# Reading a nanobody interface around a loop aspartate

One loop aspartate gives this site much of its character: in the starting model, four binder residues touch it, through a salt bridge, hydrogen bonds and nonpolar contact. The target is DNA-deoxyinosine glycosylase from Pseudomonadota, and the binder is a nanobody. Everything said here about binding, structures and outcomes alike, comes from computed predictions, not measurements.

Target sequence: MTRLHGLPPIENPEACALVLGSMPGGASLRAARYYAHPQNLFWTFMGDLVGASPVLPYDVRVQHLRDAGIALWDVIGACEREGSLDSAIRGAVANDFATFFATHTKLRAVLFNGATAETTFRRQLPDTIVPADVALVRLPSTSPANRSIPTETKRLAWRDALAAAGVRVRPLPPV

Starting nanobody: DVQLQASGGGSVQAGGSLRLSCVASQNISRFPRLGWYRQVPGSQRERVALIFLSNIDYAGSVEGRFTISRDNAKNSIYLQMNNLKPEDSAVYYCRAFDRDGYWGQGTQVTVSS

The two are predicted to dock like this:
């Protein structure tokens, strides 16, 4: 059984939105990059919304997130997993959100990338860990496996939540 | 320059209900975040309910008993409080936010045994 550690957060102290997945997938851990799977829509949306285009080098995309006020992390900081399946995760330990919230006082929302991130957060952490002014919001998953929601509907949900959290979102042309 | 006016507080026996109202001086559809908070003397204000766009989150102590709602046509935010308990006694504040937050004045809720 292999002990796995999640990725360090993408952050700056002025972040106004925190995006959470549950735990990085195998491709992301091997690459040490968030959402490394080429069919994940996360970087497509961040390209459209804040200029973090998937055609840019990863380090440049990360800096675009920081400049936009977007922090990026996962709920699980460490676990044991056989293979690469999320269902094989054992001994999950959540990241230190108490410290994160204490050092990021400009946060207005936690945006869960999909249902599993939200349910994992609420199961692993007490409700009182979240500051009183910070909203908890589930967004449609950027994974292509969720085919019941059109991509444009997902993009608009992500746009609206980021803008409501105070992120400066690029104007999108009318469809 | 937004003003919020909360009302509907009062005294009620345990198990009773109250409905708080908060009327804004401007169109509330401009605010992505709307909420109700409460404060007991000597404590920090705590979140009771928060609307973020279409998402609603409740404090665990009030979930299932309280319902936050909005009526954009009346520029109003409501808190329906059912099955009230003595520990719900507090001053209740409404709040609306975009980049900065605006507070209403408090309305007292007192729940007697």
């Amino acid at each position: 059984m292999t002990r796995l550690h999640g990725l360090p957060p993408i952050e700056n102290p002025e972040a106004c939105a925190l995006v959470l997945g549950s735990m990085p997938g195998g491709a992301s851990l091997r690459a040490a990059r968030y959402y490394a799977h080429p069919q994940n829509l996360f970087w497509t949306f961040m390209g459209d919304l804040v200029g973090a285009s998937p055609v840019l080098p990863y380090d440049v995309r990360v800096q675009h997130l920081r400049d936009a006020g977007i922090a990026l992390w996962d709920v699980i900081g460490a676990c044991e997993r056989e293979g690469s399946l999320d269902s094989a995760i054992r001994g999950a330990v959540a990241n230190d959100f108490a410290t994160f919230f204490a050092t990021h006082t400009k946060l207005r929302a936690v945006l869960f990338n999909g249902a599993t991130a939200e349910t994992t957060f609420r199961r692993q952490l007490p409700d009182t860990i979240v500051p009183a002014d910070v909203a908890l919001v589930r967004l449609p998953s950027t994974s292509p496996a969720n085919r019941s929601i059109p991509t444009e509907t997902k993009r608009l949900a992500w746009r609206d939540a980021l803008a409501a959290a105070g992120v400066r979102v690029r104007p999108l042309p009318p469809v | 320059d937004v003003q919020l006016q909360a009302s509907g507080g009062g005294s009620v026996q345990a198990g009773g209900s109250l409905r708080l109202s908060c009327v804004a001086s401007q169109n509330i559809s401009r605010f992505p975040r709307l909420g109700w908070y409460r404060q007991v003397p000597g404590s920090q204000r705590e979140r009771v309910a928060l609307i973020f766009l279409s998402n609603i989150d409740y404090a665990g102590s009030v979930e299932g008993r309280f319902t936050i709602s909005r009526d954009n046509a009346k520029n109003s935010i409501y808190l329906q409080m059912n099955n009230l308990k003595p520990e719900d006694s507090a001053v209740y504040y409404c709040r609306a936010f975009d980049r900065d937050g605006y507070w209403g004045q408090g309305t007292q809720v007192t729940v007697s045994s």

Residues are numbered sequentially along each chain, not by an antibody scheme.

## The starting contacts

The aspartate is target D133. Binder R95, in CDR3, forms a salt bridge with it, while F97 rests against it. The side chains of R33 (CDR1) and Y37 (framework) hydrogen-bond to its backbone and to D133 itself, respectively. Nearby, framework R47 reaches the backbone of target V134 and lies against A132.

A second region is lined with small residues. Binder F52, in CDR2, covers target A109, A135, V137, A161, A164 and A165. P32, L50 and L53 add nonpolar contacts around it, and N55 touches V137. At the edge, binder D57 pairs with target R122. The backbone of R99 hydrogen-bonds to target R108, an arginine that also lies close to binder R33, like charge beside like.

Each mutant below is compared with the current lead, the best design up to that point.

## Three CDRs across the alanine-lined face

What happens when P32A in CDR1, D57K in CDR2 and R99I in CDR3 are combined?

Prediction: this mutant scores far below the starting design, which remains the current lead. P32 had touched target A164, D57 had paired with R122, and R99 had bonded to R108 through its backbone. The new model is too uncertain to say what replaces these contacts. One likely contributor is charge, since K57 would bring a positive side chain toward the positive R122, but the three substitutions cannot be separated.

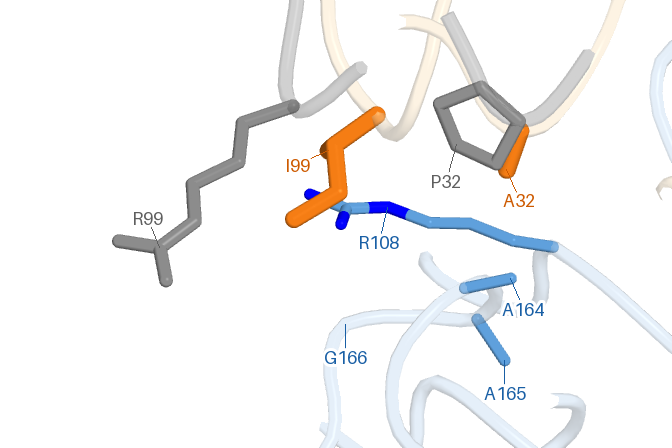
P32A and R99I laid onto the earlier design's pose, with old side chains gray, new ones orange, and target R108, A164, A165 and G166 blue. Each close-up shows one of several predicted models, with close polar atoms joined by dashes; only those that persist from model to model count as bonds in the text.

Does S54K, a single substitution in CDR2, raise or lower the score?

Prediction: the effect is negative, though less severe than in the previous mutant, and the lead is unchanged. Neither S54 nor K54 holds a steady contact with the target. The visible difference lies elsewhere: the backbone hydrogen bond from binder R99 to target R108 disappears. That is an observation, not an established cause.

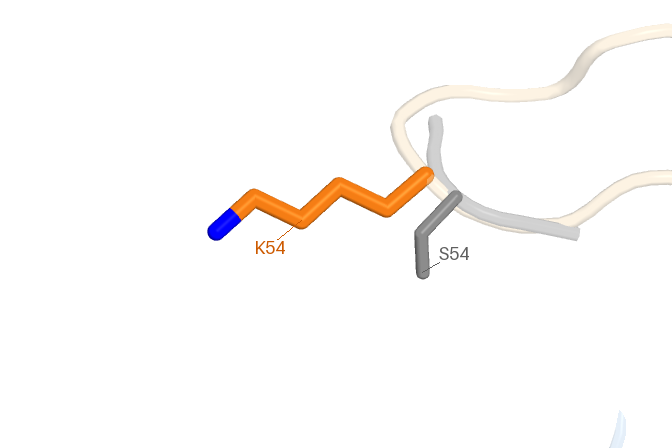
S54K in CDR2, with no target residue close enough to be drawn.

How does the nanobody respond to P32F in CDR1 together with F52V and L53V in CDR2?

Prediction: the calculation strongly disfavors the trio, so the lead stays in place. F52 had spread across the alanines and V137, L53 had touched target D160 and A164, and P32 had also met A164. No reliable arrangement emerges for the new side chains. Valine is smaller than either phenylalanine or leucine, so lost nonpolar coverage may contribute, though P32F could matter too.

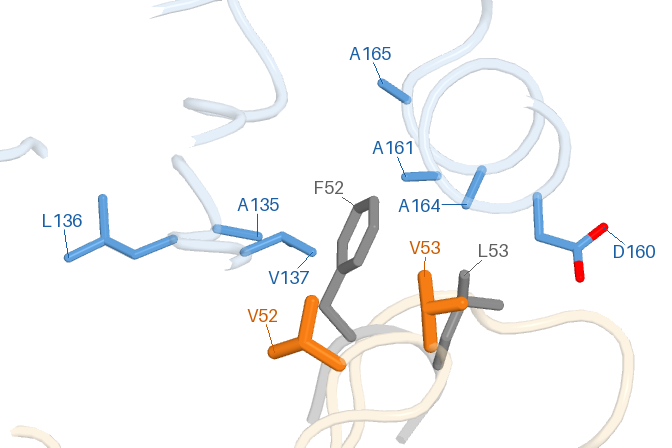
F52V and L53V near target A135, L136, V137, D160, A161, A164 and A165.

Would P32S, F52Y and F97R, spread over all three CDRs, make a better combination?

Prediction: far from it, as this mutant scores well below the lead, which is retained. The lead uses P32 and F52 against the small nonpolar residues and F97 against target D133. The mutant's own contacts cannot be read with confidence. Serine and tyrosine both add polarity at the alanine-lined face, a plausible part of the penalty. R97 would place a positive charge near D133, yet any benefit from that does not rescue the combination.

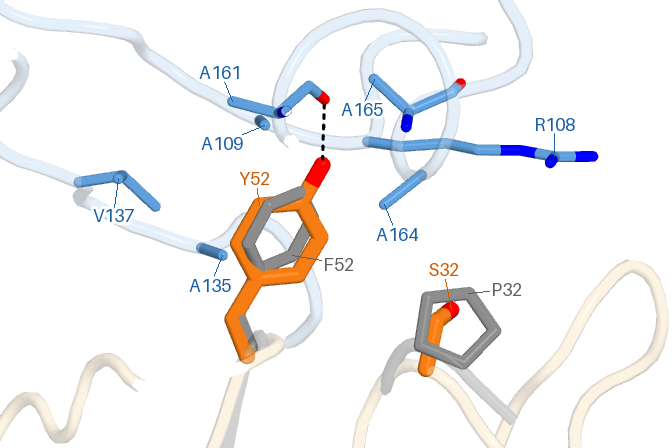
P32S and F52Y near target R108, A109, A135, V137, A161, A164 and A165.

What if L50V in CDR2 is joined by R95H and R99W in CDR3?

Prediction: the combined effect is strongly negative, and the lead does not change. Before substitution, L50 meets target A135, R95 forms the salt bridge with D133, and R99 offers its backbone to R108. Afterward, the modelled placement is too doubtful to interpret. Histidine carries a positive charge less reliably than arginine, so a weaker match to D133 is one possible factor among three.

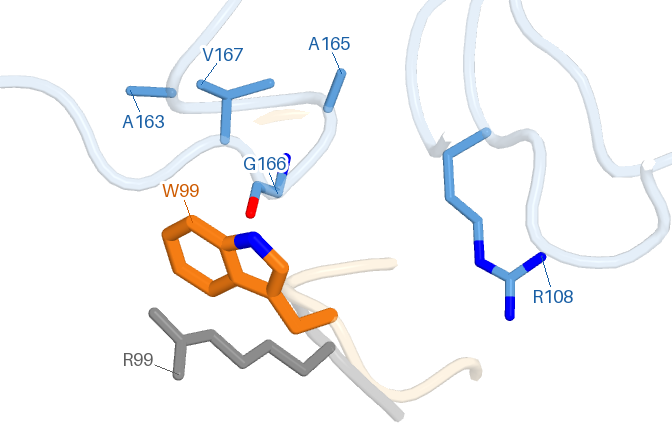
R99W near target R108, A163, A165, G166 and V167.

## Single positions in CDR2 and CDR1

F52 is already aromatic. Is the larger aromatic ring of F52W an improvement?

Prediction: no, F52W alone scores far below the lead, so phenylalanine is kept. In the lead, F52 touches five alanines and V137 on the target. With tryptophan, the model gives no dependable view of the interface. Because this is a single substitution, the drop belongs to position 52. Tryptophan's greater size may simply be too much for this patch.

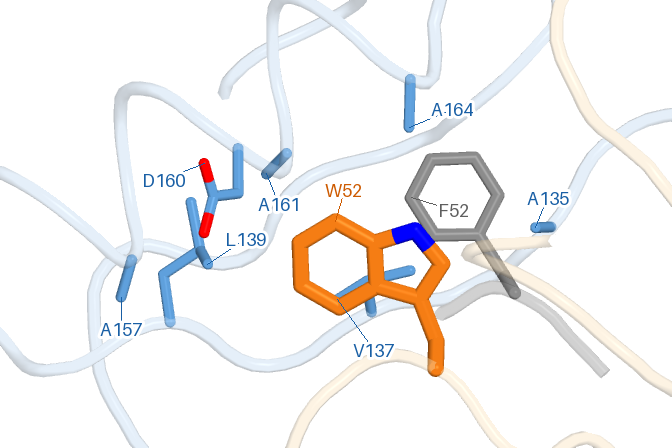
F52W near target A135, V137, L139, A157, D160, A161 and A164.

Next door in CDR2, can L53F gain by exchanging leucine for an aromatic ring?

Prediction: it is heavily disfavored by the calculation, and L53 stays in the lead. Leucine sits against target D160 and A164, whereas the position of phenylalanine cannot be assigned with confidence. The result again isolates one residue. The bulkier ring may fit poorly where leucine is accommodated.

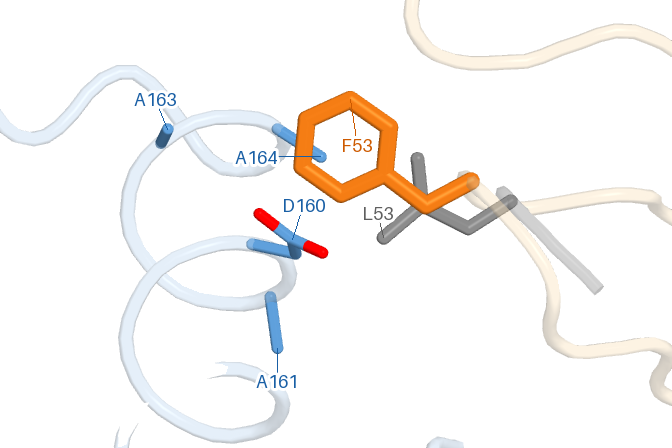
L53F near target D160, A161, A163 and A164.

In CDR1, R30K swaps one positive side chain for another. Does it matter?

Prediction: yes, the mutant scores above the lead and becomes the new current lead. Residue 30 makes no steady target contact as either arginine or lysine. The backbone bond from R99 to target R108 is lost here, just as it was with S54K, but this time the score rises. That bond's absence therefore cannot account for both results, and the contacts leave this gain unexplained.

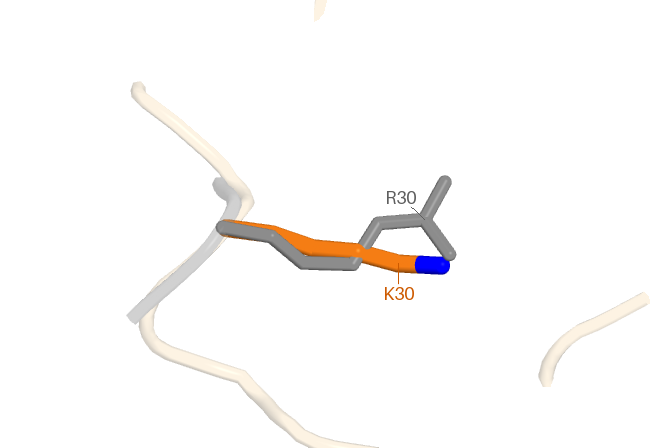
R30K in CDR1, with no target residue close enough to be drawn.

## CDR3 beside the aspartate, with its CDR1 and CDR2 neighbors

With K30 now in place, what does F97N do in CDR3?

Prediction: the mutant falls far below the new lead and is not carried forward. F97 had rested against target D133, and no trustworthy contact can be assigned to N97. Asparagine is polar and lacks the aromatic ring, so the loss of a nonpolar surface may explain some of the fall.

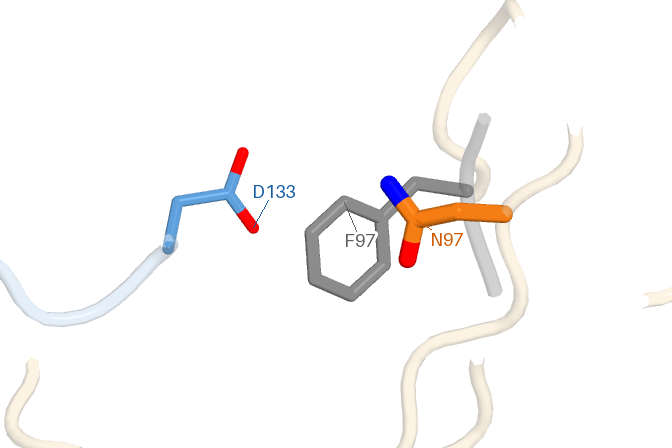
F97N near target D133.

Could F52L in CDR2 work alongside R95K and R99K in CDR3, two substitutions that preserve charge?

Prediction: the calculation puts this mutant far below the lead, which holds its place. Here the new contacts can be read. L52 keeps only target A135 and A164, giving up A109, V137 and A165. K95 preserves the salt bridge with D133, while residue 99 goes from a marginal contact with R108 to no steady one. The smaller, nonaromatic L52 offers a possible reason, but the trio does not isolate it.

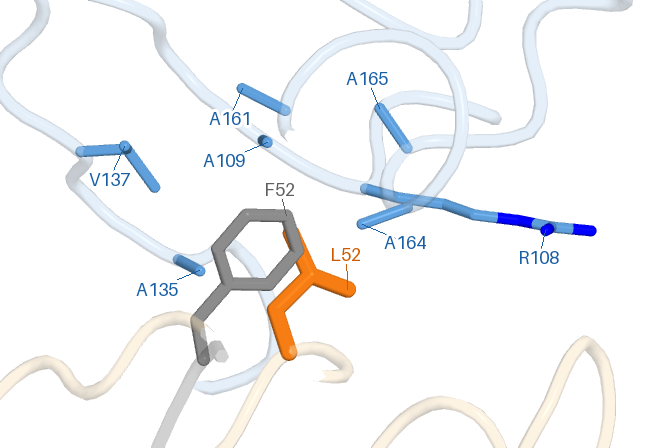
F52L near target R108, A109, A135, V137, A161, A164 and A165.

How do P32I in CDR1 and L53I and D57T in CDR2 fare together?

Prediction: the effect is large and negative, leaving the lead as it was. P32 and L53 had both touched target A164, L53 had also met D160, and D57 had paired with R122. The replacement contacts remain unresolved. Threonine has no charge to offer R122, which may be part of the cost, although the other two substitutions could share it.

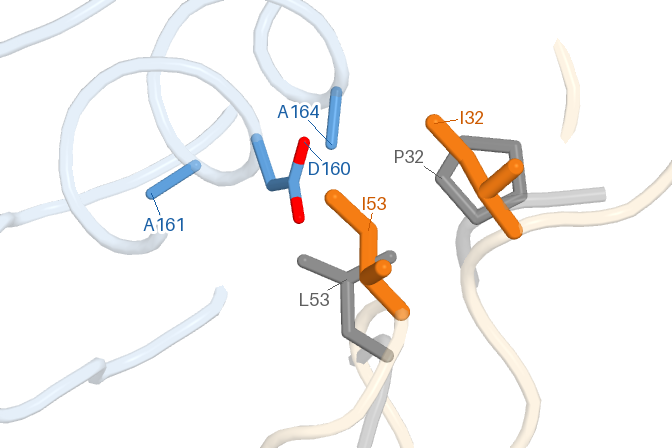
P32I and L53I near target D160, A161 and A164.

What is the effect of D98N alone, which removes a negative charge from CDR3?

Prediction: D98N scores far below the lead and is set aside. Yet the contacts look richer: D98 had only a marginal contact with target R108, whereas N98 makes a backbone hydrogen bond to it, and binder F97 now touches R108 as well. These gains do not explain the lower score, a reminder that more contacts need not mean a better prediction.

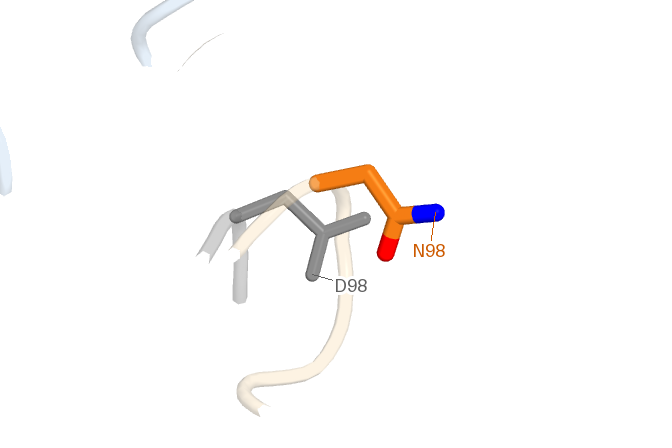
D98N in CDR3, with no target residue close enough to be drawn.

Now place D98N alongside F97L and G101A, all in CDR3. Does the company change the answer?

Prediction: it does, as the triple mutant scores above the lead and replaces it. L97 still rests against target D133, N98 has only slight contact with R108, and residue 101 makes no steady contact before or after. The contacts barely change, so they do not reveal the source of the gain. What can be said is that D98N is tolerated in this company, though not alone.

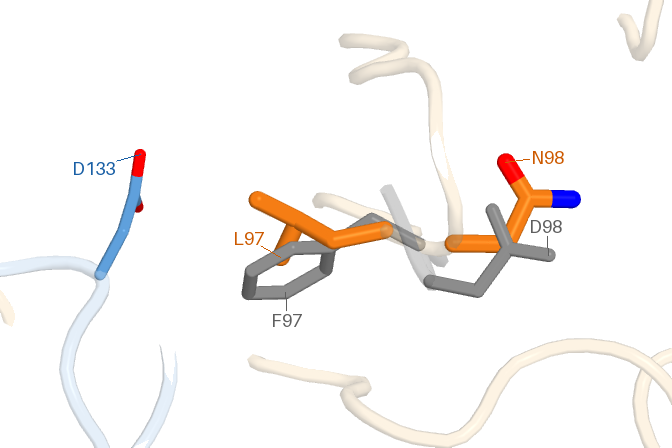
F97L and D98N near target D133.

## The CDR2 edge and the tip of CDR3

N55 sits in CDR2. Starting from the updated lead, is N55Y helpful?

Prediction: the substitution is strongly disfavored, and N55 remains. In this lead, the N55 side chain hydrogen-bonds to the backbone of target L136 and also touches V137. Nothing firm can be said about where Y55 goes. Tyrosine is much larger than asparagine, so crowding is a reasonable, unproven explanation.

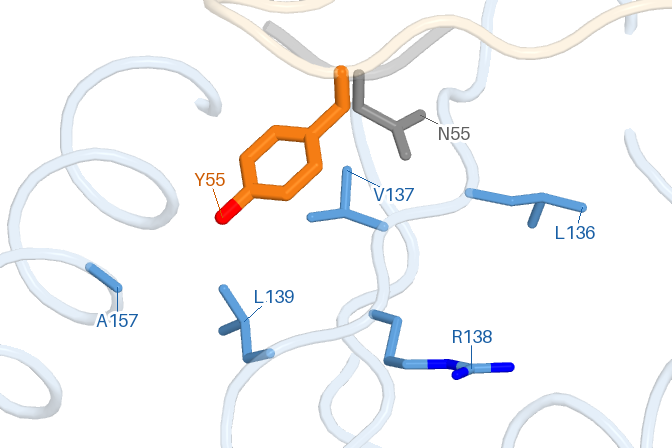
N55Y near target L136, V137, R138, L139 and A157.

If L97F restores the original phenylalanine while N98 and A101 stay, is anything lost?

Prediction: a great deal, since the mutant scores far below the lead, and L97 is retained. Both side chains rest against target D133, so the listed contacts do not explain the difference. The test does isolate position 97 in this setting: leucine is needed for the CDR3 combination to keep its predicted advantage.

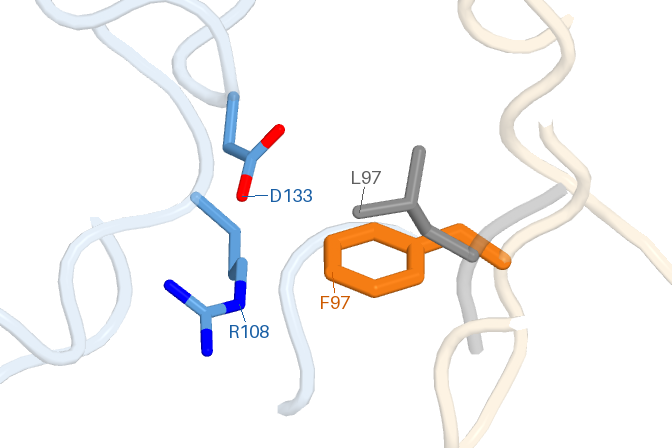
L97F near target R108 and D133.

What does I56P, another CDR2 substitution, do to the score?

Prediction: the effect is positive, and P56 enters the lead. Neither isoleucine nor proline holds a steady target contact. Meanwhile, neighboring N55 loses both its hydrogen bond to the backbone of L136 and its contact with V137. The score rises despite those losses, for reasons the contacts do not show.

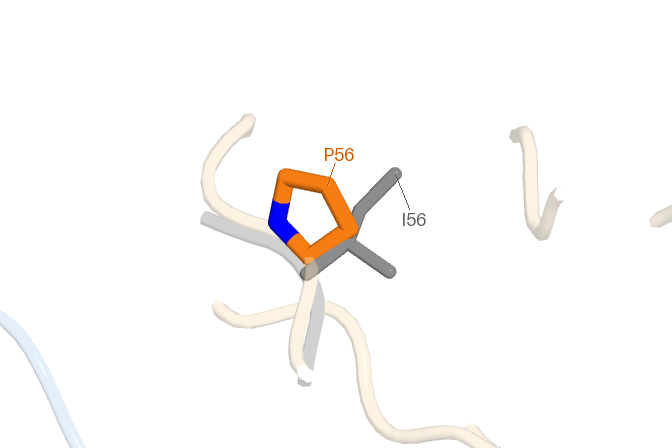
I56P in CDR2, with no target residue close enough to be drawn.

## The resulting design

The overall best design carries R30K, I56P, F97L, D98N and G101A, and its predicted score is far above that of the start.

Final nanobody: DVQLQASGGGSVQAGGSLRLSCVASQNISKFPRLGWYRQVPGSQRERVALIFLSNPDYAGSVEGRFTISRDNAKNSIYLQMNNLKPEDSAVYYCRALNRDAYWGQGTQVTVSS

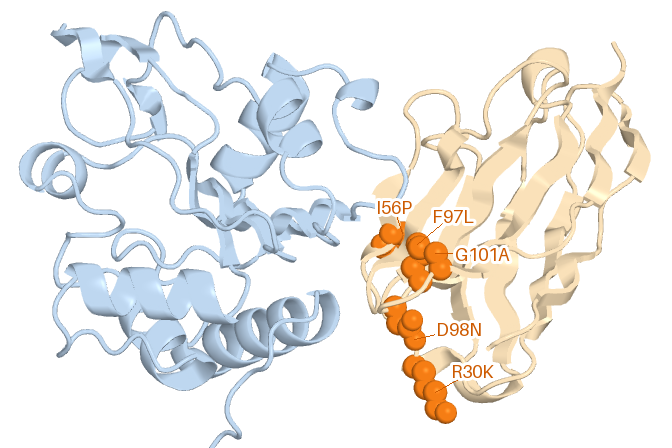
The whole final complex, with the target pale blue, the binder pale orange, and the side chains that differ from the start shown as orange spheres.

## What this target wants from a binder

Around target D133, the predictions favor positive charge at binder position 95 and a nonpolar side chain at 97. Lysine can keep the salt bridge at 95, but arginine is the choice in the best design. At 97, leucine is favored alongside N98 and A101, while asparagine was disfavored in the earlier lead. R33, Y37 and R47 complete this region in the model, but they were never varied.

On the alanine-lined face, the predictions favor F52 and L53. Tryptophan at 52 and phenylalanine at 53 each fail alone, so extra bulk is best avoided there. Smaller or more polar replacements at 52 also score poorly, but only in combinations. The same doubt covers every change at P32 and L50, which are best left alone. Opposite target R122, a negative D57 makes chemical sense; lysine and threonine appeared only in losing groups.

Finally, residues without steady contacts still matter: the predictions favor K30 and P56 but disfavor K54. N55's contacts appear dispensable, though tyrosine there is not advised. D98N should be judged with its neighbors, never on its contacts alone.